# Side-chain replacements in a minibinder against an archaeal tRNA methyltransferase

The target is tRNA(Phe) 7-((3-amino-3-carboxypropyl)-4-demethylwyosine(37)-N(4))-methyltransferase from Candidatus Altarchaeota, possibly a single domain of it.

Target sequence: MSFERQKKTALNNLEASLNVGDVDPALKPLLEAINSFDRYYSTSSCSGRVALLQDIKGKGECRFLGKWHRRATSDEVLRVLKPCDGVVWFRYESPILHVIARDIKAASELLKACRSAGFKRSGIQSMKEERLMVEVLSTERLDAPVMADGITLVSDEYIRYLVGQANLKYDRGSSKLDKLLECLKSVQAAI

The site combines a helix, carrying I104, K105, S108, L111, K112 and R115, with a strand running from G123 to K128 and the adjoining loops. Every residue numbered above 100 below belongs to the target, and all others belong to the 64-residue binder.

Starting binder: RSVFDDFRNFTFLYATYYGPDDDDKDGLIVRARKKEDDYDYDYYFYLYEDDDGDLRYRLLRRRQ

In silico complex, binder last:
Amino acid sequence: MSFERQKKTALNNLEASLNVGDVDPALKPLLEAINSFDRYYSTSSCSGRVALLQDIKGKGECRFLGKWHRRATSDEVLRVLKPCDGVVWFRYESPILHVIARDIKAASELLKACRSAGFKRSGIQSMKEERLMVEVLSTERLDAPVMADGITLVSDEYIRYLVGQANLKYDRGSSKLDKLLECLKSVQAAI
Amino acid sequence: RSVFDDFRNFTFLYATYYGPDDDDKDGLIVRARKKEDDYDYDYYFYLYEDDDGDLRYRLLRRRQ
Repeated sequence: MSFERQKKTALNNLEASLNVGDVDPALKPLLEAINSFDRYYSTSSCSGRVALLQDIKGKGECRFLGKWHRRATSDEVLRVLKPCDGVVWFRYESPILHVIARDIKAASELLKACRSAGFKRSGIQSMKEERLMVEVLSTERLDAPVMADGITLVSDEYIRYLVGQANLKYDRGSSKLDKLLECLKSVQAAI
Repeated sequence: RSVFDDFRNFTFLYATYYGPDDDDKDGLIVRARKKEDDYDYDYYFYLYEDDDGDLRYRLLRRRQ
């Protein structure tokens, strides 16, 4: 399947996701900029996430107790944190985008922009002719256990501290997304 | 002839941006794995486009 046909399919999928509200609104300008280049198309995106994740040991199953593609409040985090099986993790996850590049030059140019914007964990996760999958990712993360087998491991005050730290990281992620958009607009204007 | 044909006997692991100084082109460091003589070896290639737009590569290192 040609790059052009794969891009058309991906853009149709993106349009469907936009219509049902499955794309973080803050990402819309960046996705538009990426997809405006003949040499790229996006396949998935997330603006960053604060989450409570239940890891049910022995079953290999994970379930979200809550997830927020924005800053979270301490109250909403504490409200969903109820006794349950397994280990509950409080997490912050960096913005992540997956972008297909047409060739090595396109991939390296995107990676250079990502590094300049602060997405320093960005790299290529698969490489085939006319299909180089670039993962845009920063080093910002937070992963802390807060409950085990129905027993809270930390105080409510410590959870409030974790939420504050996650929100700081979320704000930094938003700034990196803004900078990446500016880098891409600069490349586009120079054509 | 595609440079990807030269890599058909390798397992791709990952690639990252490489922007060397003035004389070399921006490109990628590619880590790929190949089994030789019952051992796995990781190869590190520098991939870039030359001035004619042709894709080139150069072996930087091989490690067991």

The binder has one helix and four strands. Its first strand meets the target's strand through backbone hydrogen bonding between A15 and I124, with F12 and Y17 making side-chain contacts on either side. All structures and binding verdicts here come from computation, not from experiment. Each candidate is built on, and compared with, the best design so far, called the template.

## 1. F4L + Y17R

With F4L + Y17R, predicted binding is weaker. In the template, F4 in the binder's helix rests against M127, K128 and E129, while Y17 in the first strand lies across S108, L111, K112 and R115. The candidate cannot be placed reliably on the target. Both replacements remove an aromatic ring, and arginine may also be repelled by K112 and R115, but their effects cannot be separated.

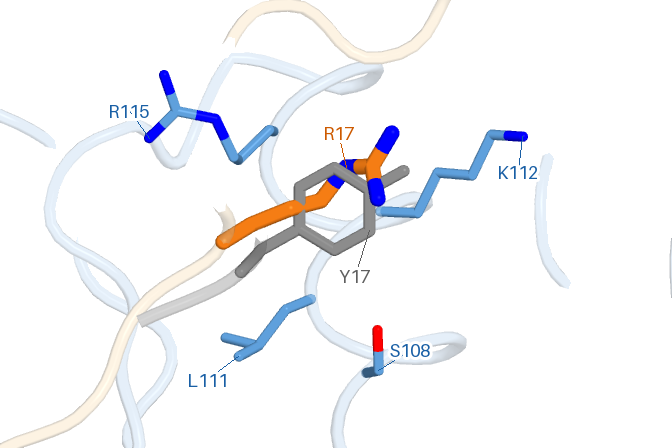
Y17R near the target's S108, L111, K112 and R115, with the old side chain gray, the new one orange and target residues blue. Throughout, dashed lines are the polar contacts of just the one model drawn; the text follows the consensus of the predictions, so the two can differ.

## 2. D26E + L28H

D26E + L28H gives much weaker predicted binding. The template's loop residue D26 forms a salt bridge with K112, and L28 in the second strand touches I104, S108 and I124. No trustworthy binding arrangement emerges for the candidate. Since glutamate preserves the charge, the likelier culprit is the polar histidine on a largely hydrophobic patch.

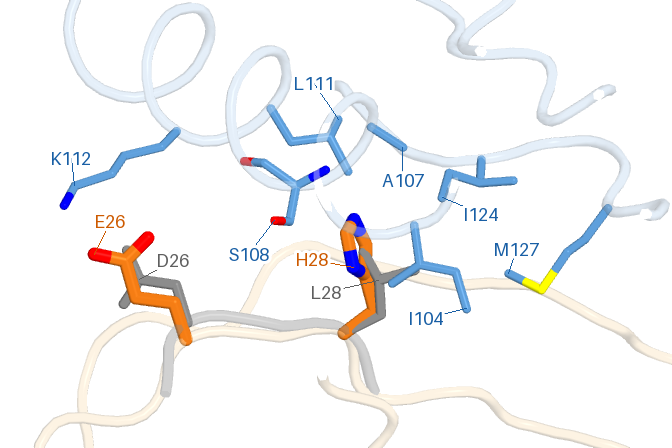
L28H and D26E, laid onto the earlier design's pose, near the target's I104, S108, K112 and I124.

## 3. F4Y + Y14R + K34L + L55F

For F4Y + Y14R + K34L + L55F, predicted binding is much stronger, and the candidate becomes the template. Y4 keeps the contacts with M127, K128 and E129 and also reaches I104. In the first strand, Y14 only grazes I124, whereas R14 hydrogen-bonds to Q125 and the backbone of R121. In the fourth strand, F55 extends leucine's contact with I104 to K105.

Meanwhile the binder's E49 gains a salt bridge with K105, and L28 loses I104. Position 34 has no lasting target contact with either side chain. Broader aromatic coverage and new polar bonds plausibly both help, though no single replacement can take the credit.

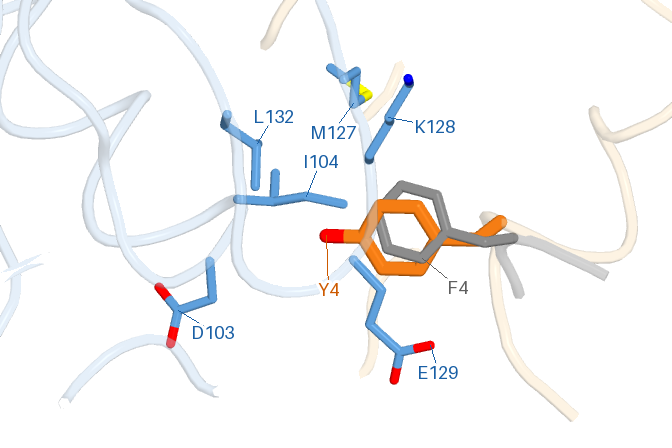
F4Y among the target's I104, M127, K128 and E129.

## 4. D21T + F55L

Predicted binding weakens with D21T + F55L. Loop position 21 makes no persistent contact before or after. Returning position 55 to leucine keeps I104 but gives up K105, and the E49 salt bridge with K105 disappears too. This suggests that the phenylalanine ring supports the lysine's hydrocarbon stem and positions its charged tip for E49.

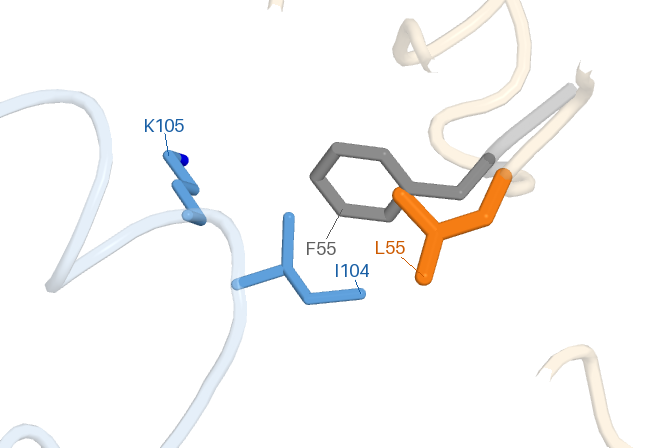
F55L beside the target's I104 and K105.

## 5. D5E + D26E

D5E + D26E makes predicted binding stronger, and both replacements enter the template. Position 5, in the helix, does not engage the target in either form. E26 keeps the salt bridge with K112, though with less side-chain packing than D26. Elsewhere V3 gains contact with I104 and L28 loses I124.

These shifts do not clearly explain the gain. They do show that E26 is tolerated, which strengthens the suspicion against L28H in candidate 2.

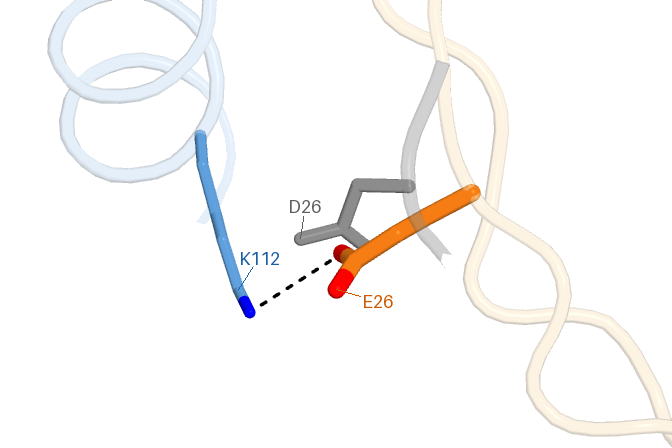
D26E next to the target's K112.

## 6. F12I + L13Q + Y17K + E26Q

F12I + L13Q + Y17K + E26Q leaves predicted binding much weaker, with no dependable placement on the target. In the template, F12 spreads along I124 to M127, L13 brushes I124 and Q125, Y17 covers L111, K112 and R115, and E26 pairs with K112. The candidate removes both rings, neutralizes the acid and puts a lysine where it would face basic residues. Any of these changes could contribute.

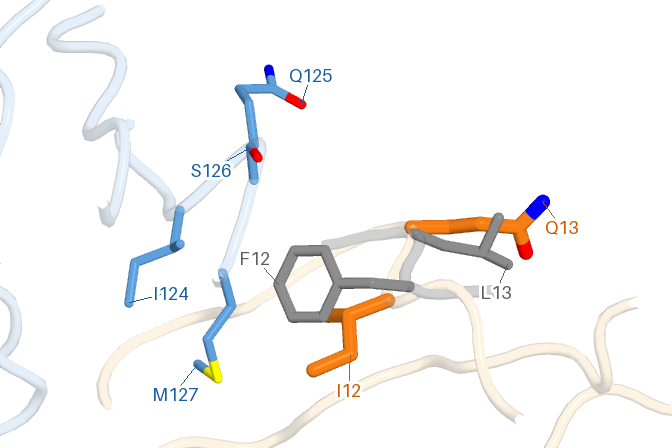
F12I and L13Q, laid onto the earlier design's pose, along the target's I124, Q125, S126 and M127.

## 7. L13I + T16R

The pair L13I + T16R weakens predicted binding. Both positions lie in the first strand and touch the target only lightly. I13 keeps a marginal contact with Q125 but not I124, and R16 keeps S122 but not the threonine's L111 or G123. V3 loses I104 while L28 regains I124. A compact, strand-favoring threonine may fit beside the paired backbones better than a long arginine.

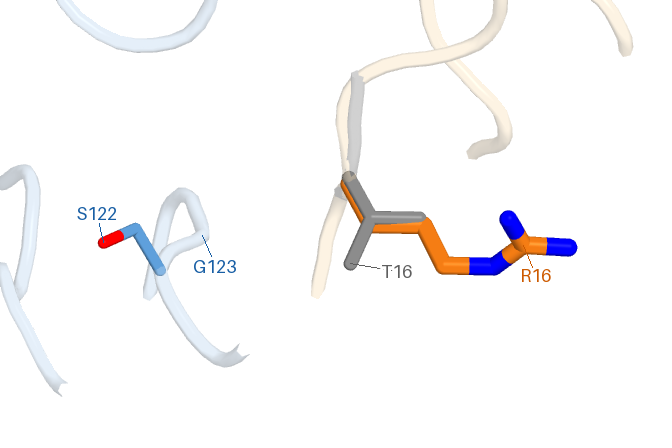
T16R near the target's S122 and G123.

## 8. L47I + D54E

With L47I + D54E, the outcome is weaker predicted binding. L47 in the third strand contacts I104, but I47 no longer holds that contact, perhaps because isoleucine branches nearer the backbone and presents a different shape. Position 54 stays out of contact. Again V3 loses I104 and L28 regains I124, so thinner coverage of I104 is a plausible explanation.

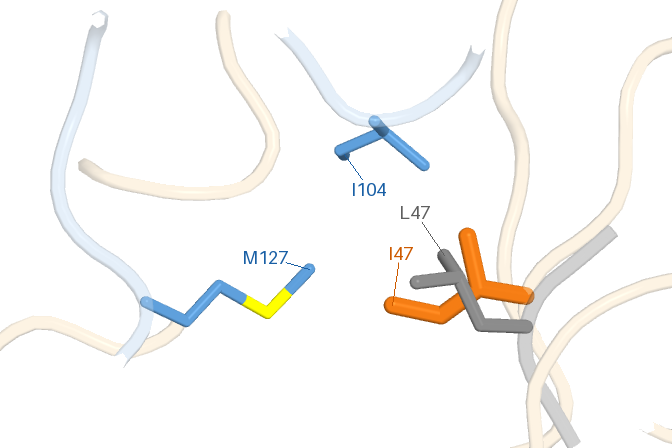
L47I with the target's I104 and M127.

## 9. T16E + D40G + D42Y + R61A

Predicted binding comes out weaker for T16E + D40G + D42Y + R61A. Like R16, E16 only skims S122, and the same V3 and L28 shifts recur. Positions 40, 42 and 61 have no regular target contact, although replacements there could affect the binder's sheet. Both charges at position 16 now appear in poorer candidates, hinting that size or strand preference matters more than charge.

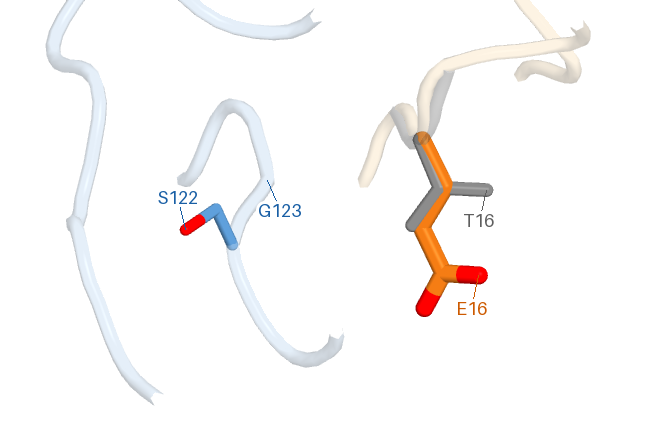
T16E near the target's S122 and G123.

## 10. F12H + R14E

F12H + R14E leaves predicted binding about the same, so the template stays. H12 loses phenylalanine's contacts along I124 to M127. E14 gives up the hydrogen bond to the R121 backbone and just grazes I124 and Q125.

The binder's helix appears to compensate: Y4 hydrogen-bonds to the backbone of I104 and touches L132, while F7 reaches M127. Neither F12 nor R14 therefore seems indispensable.

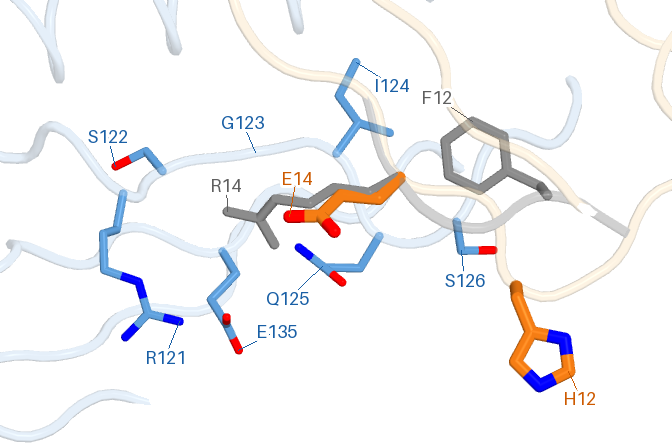
R14E and F12H along the target's R121 to S126, with E135 also shown.

## 11. K25H + Y57T + R61A

For K25H + Y57T + R61A, predicted binding is essentially unchanged, and nothing is carried forward. Neither loop position 25 nor fourth-strand positions 57 and 61 maintain a target contact, before or after. F7 and L47 gain M127 while V3 loses I104, possibly an even trade.

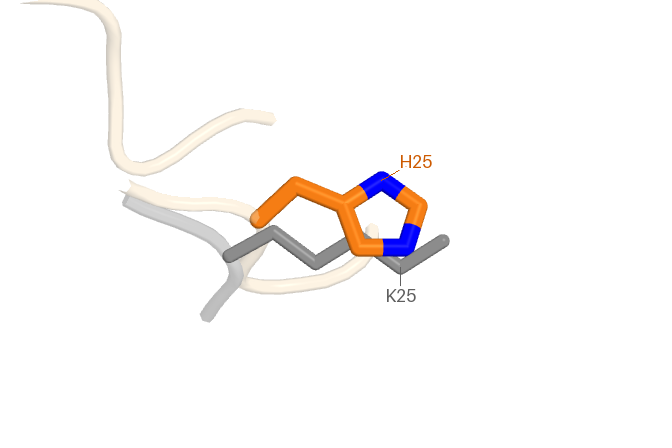
K25H, with no target residue close enough to be drawn.

## 12. L13M + R14F

L13M + R14F results in much weaker predicted binding, and the complex cannot be modelled with confidence. The template's L13 lightly touches I124 and Q125, and R14 bonds to the R121 backbone. Phenylalanine cannot make that bond, but E14 also lacks it without a net penalty. A wholly nonpolar ring may suit this polar spot poorly, or M13 may disturb the strand.

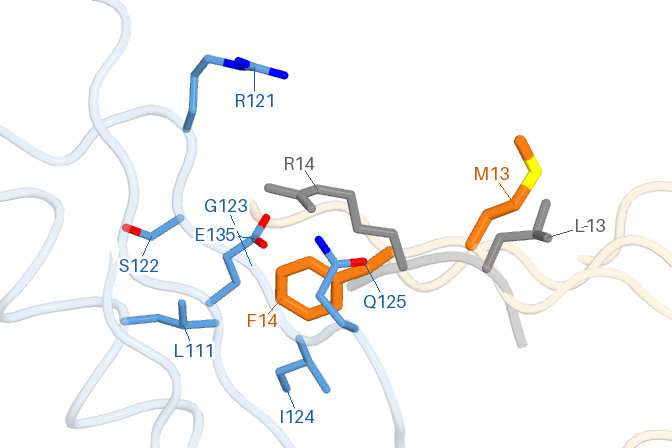
R14F and L13M, laid onto the earlier design's pose, near the target's R121, I124, Q125 and E135.

## 13. Y18T + A32Y + D54E

Predicted binding is stronger with Y18T + A32Y + D54E, and this candidate becomes the template. In the second strand, Y32 just reaches M127, which alanine does not. Positions 18 and 54 have no sustained contact in either form, and E26 now rests against K112 as well as pairing with its charge.

These additions are small, so the contacts explain the gain only partly. D54E also appears in candidate 8, making L47I the likelier liability there.

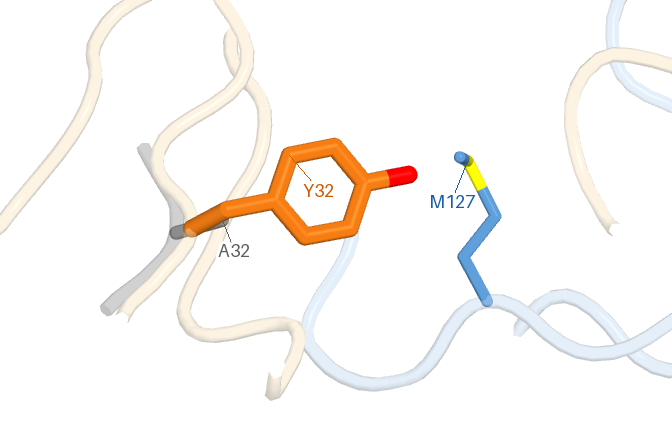
A32Y beside the target's M127.

## 14. F7L + D23L + D42Y

With F7L + D23L + D42Y, predicted binding becomes much weaker. None of these positions, in the helix, a loop and the third strand respectively, holds a target contact before or after. Yet the interface rearranges: Y4 gains L132, R14 forms a salt bridge with E135, and L28 exchanges S108 for I124. Both E49 and F55 lose K105.

The lost hold on K105 echoes candidate 4 and may outweigh the new contacts. The effect is presumably indirect, through the binder's fold or its overall charge, since two acids are removed.

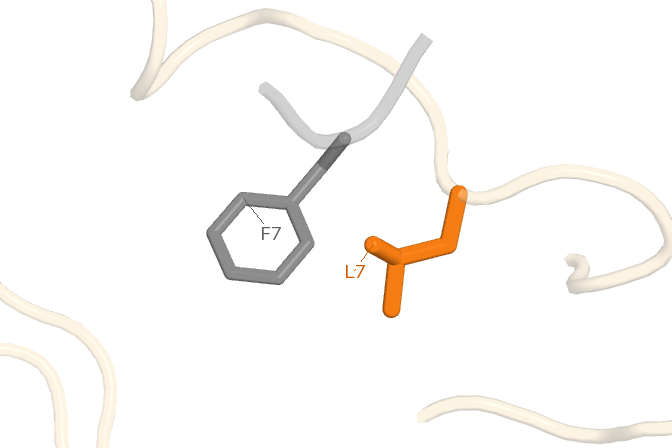
F7L, with no target residue near enough to be drawn.

## 15. Y4E + F12I + E49Q + F55Y

Y4E + F12I + E49Q + F55Y gives much weaker predicted binding and no credible bound arrangement. In the template, Y4 spans I104 and M127 to E129, F12 lies along the target's strand, E49 pairs with K105, and F55 covers I104 and K105. Glutamate at position 4 would bring charge toward hydrophobic residues and E129, and I12 offers less surface. Q49 cannot form a salt bridge, while Y55 adds a hydroxyl near I104. Their individual costs remain unresolved.

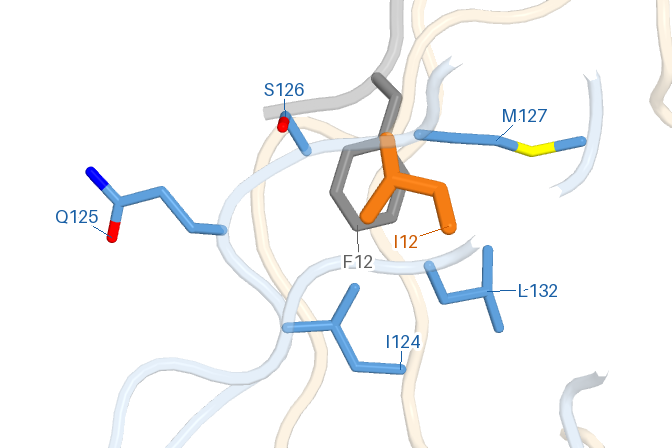
F12I with the target's I124 to M127 and L132.

## The final design

Candidate 13 is the best overall, with a confidently modelled interface and much stronger predicted binding than the start. It carries F4Y + D5E + Y14R + Y18T + D26E + A32Y + K34L + D54E + L55F.

Final binder: RSVYEDFRNFTFLRATYTGPDDDDKEGLIVRYRLKEDDYDYDYYFYLYEDDDGEFRYRLLRRRQ

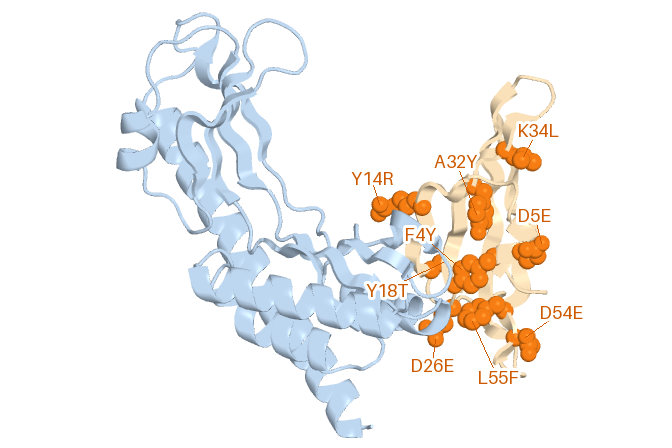
The whole final complex, with the target pale blue, the binder pale orange and side chains that differ from the start as orange spheres.

## What this target wants

The predictions favor a binder strand paired with the target's I124 through A15, next to a hydrophobic cluster around I104. That cluster uses V3, an aromatic residue at position 4, leucine at 47 and phenylalanine at 55. The target's lysines suit acidic partners: E49 for K105, apparently supported by F55, and E26 for K112.

Along the first strand, the favored residues are tyrosine at 17 against L111, K112 and R115, threonine at 16 and leucine at 13. F12 and R14 make good contacts, although the H12 and E14 pair does about as well.

Because replacements come in groups, the warnings are inferences. The predictions disfavor positive charge at 17, long charged side chains at 16, histidine at 28, isoleucine at 12 or 47, phenylalanine at 14, and loss of the ring at 4 or 55. Even positions outside the interface need care, since changing them can loosen the modelled hold on K105.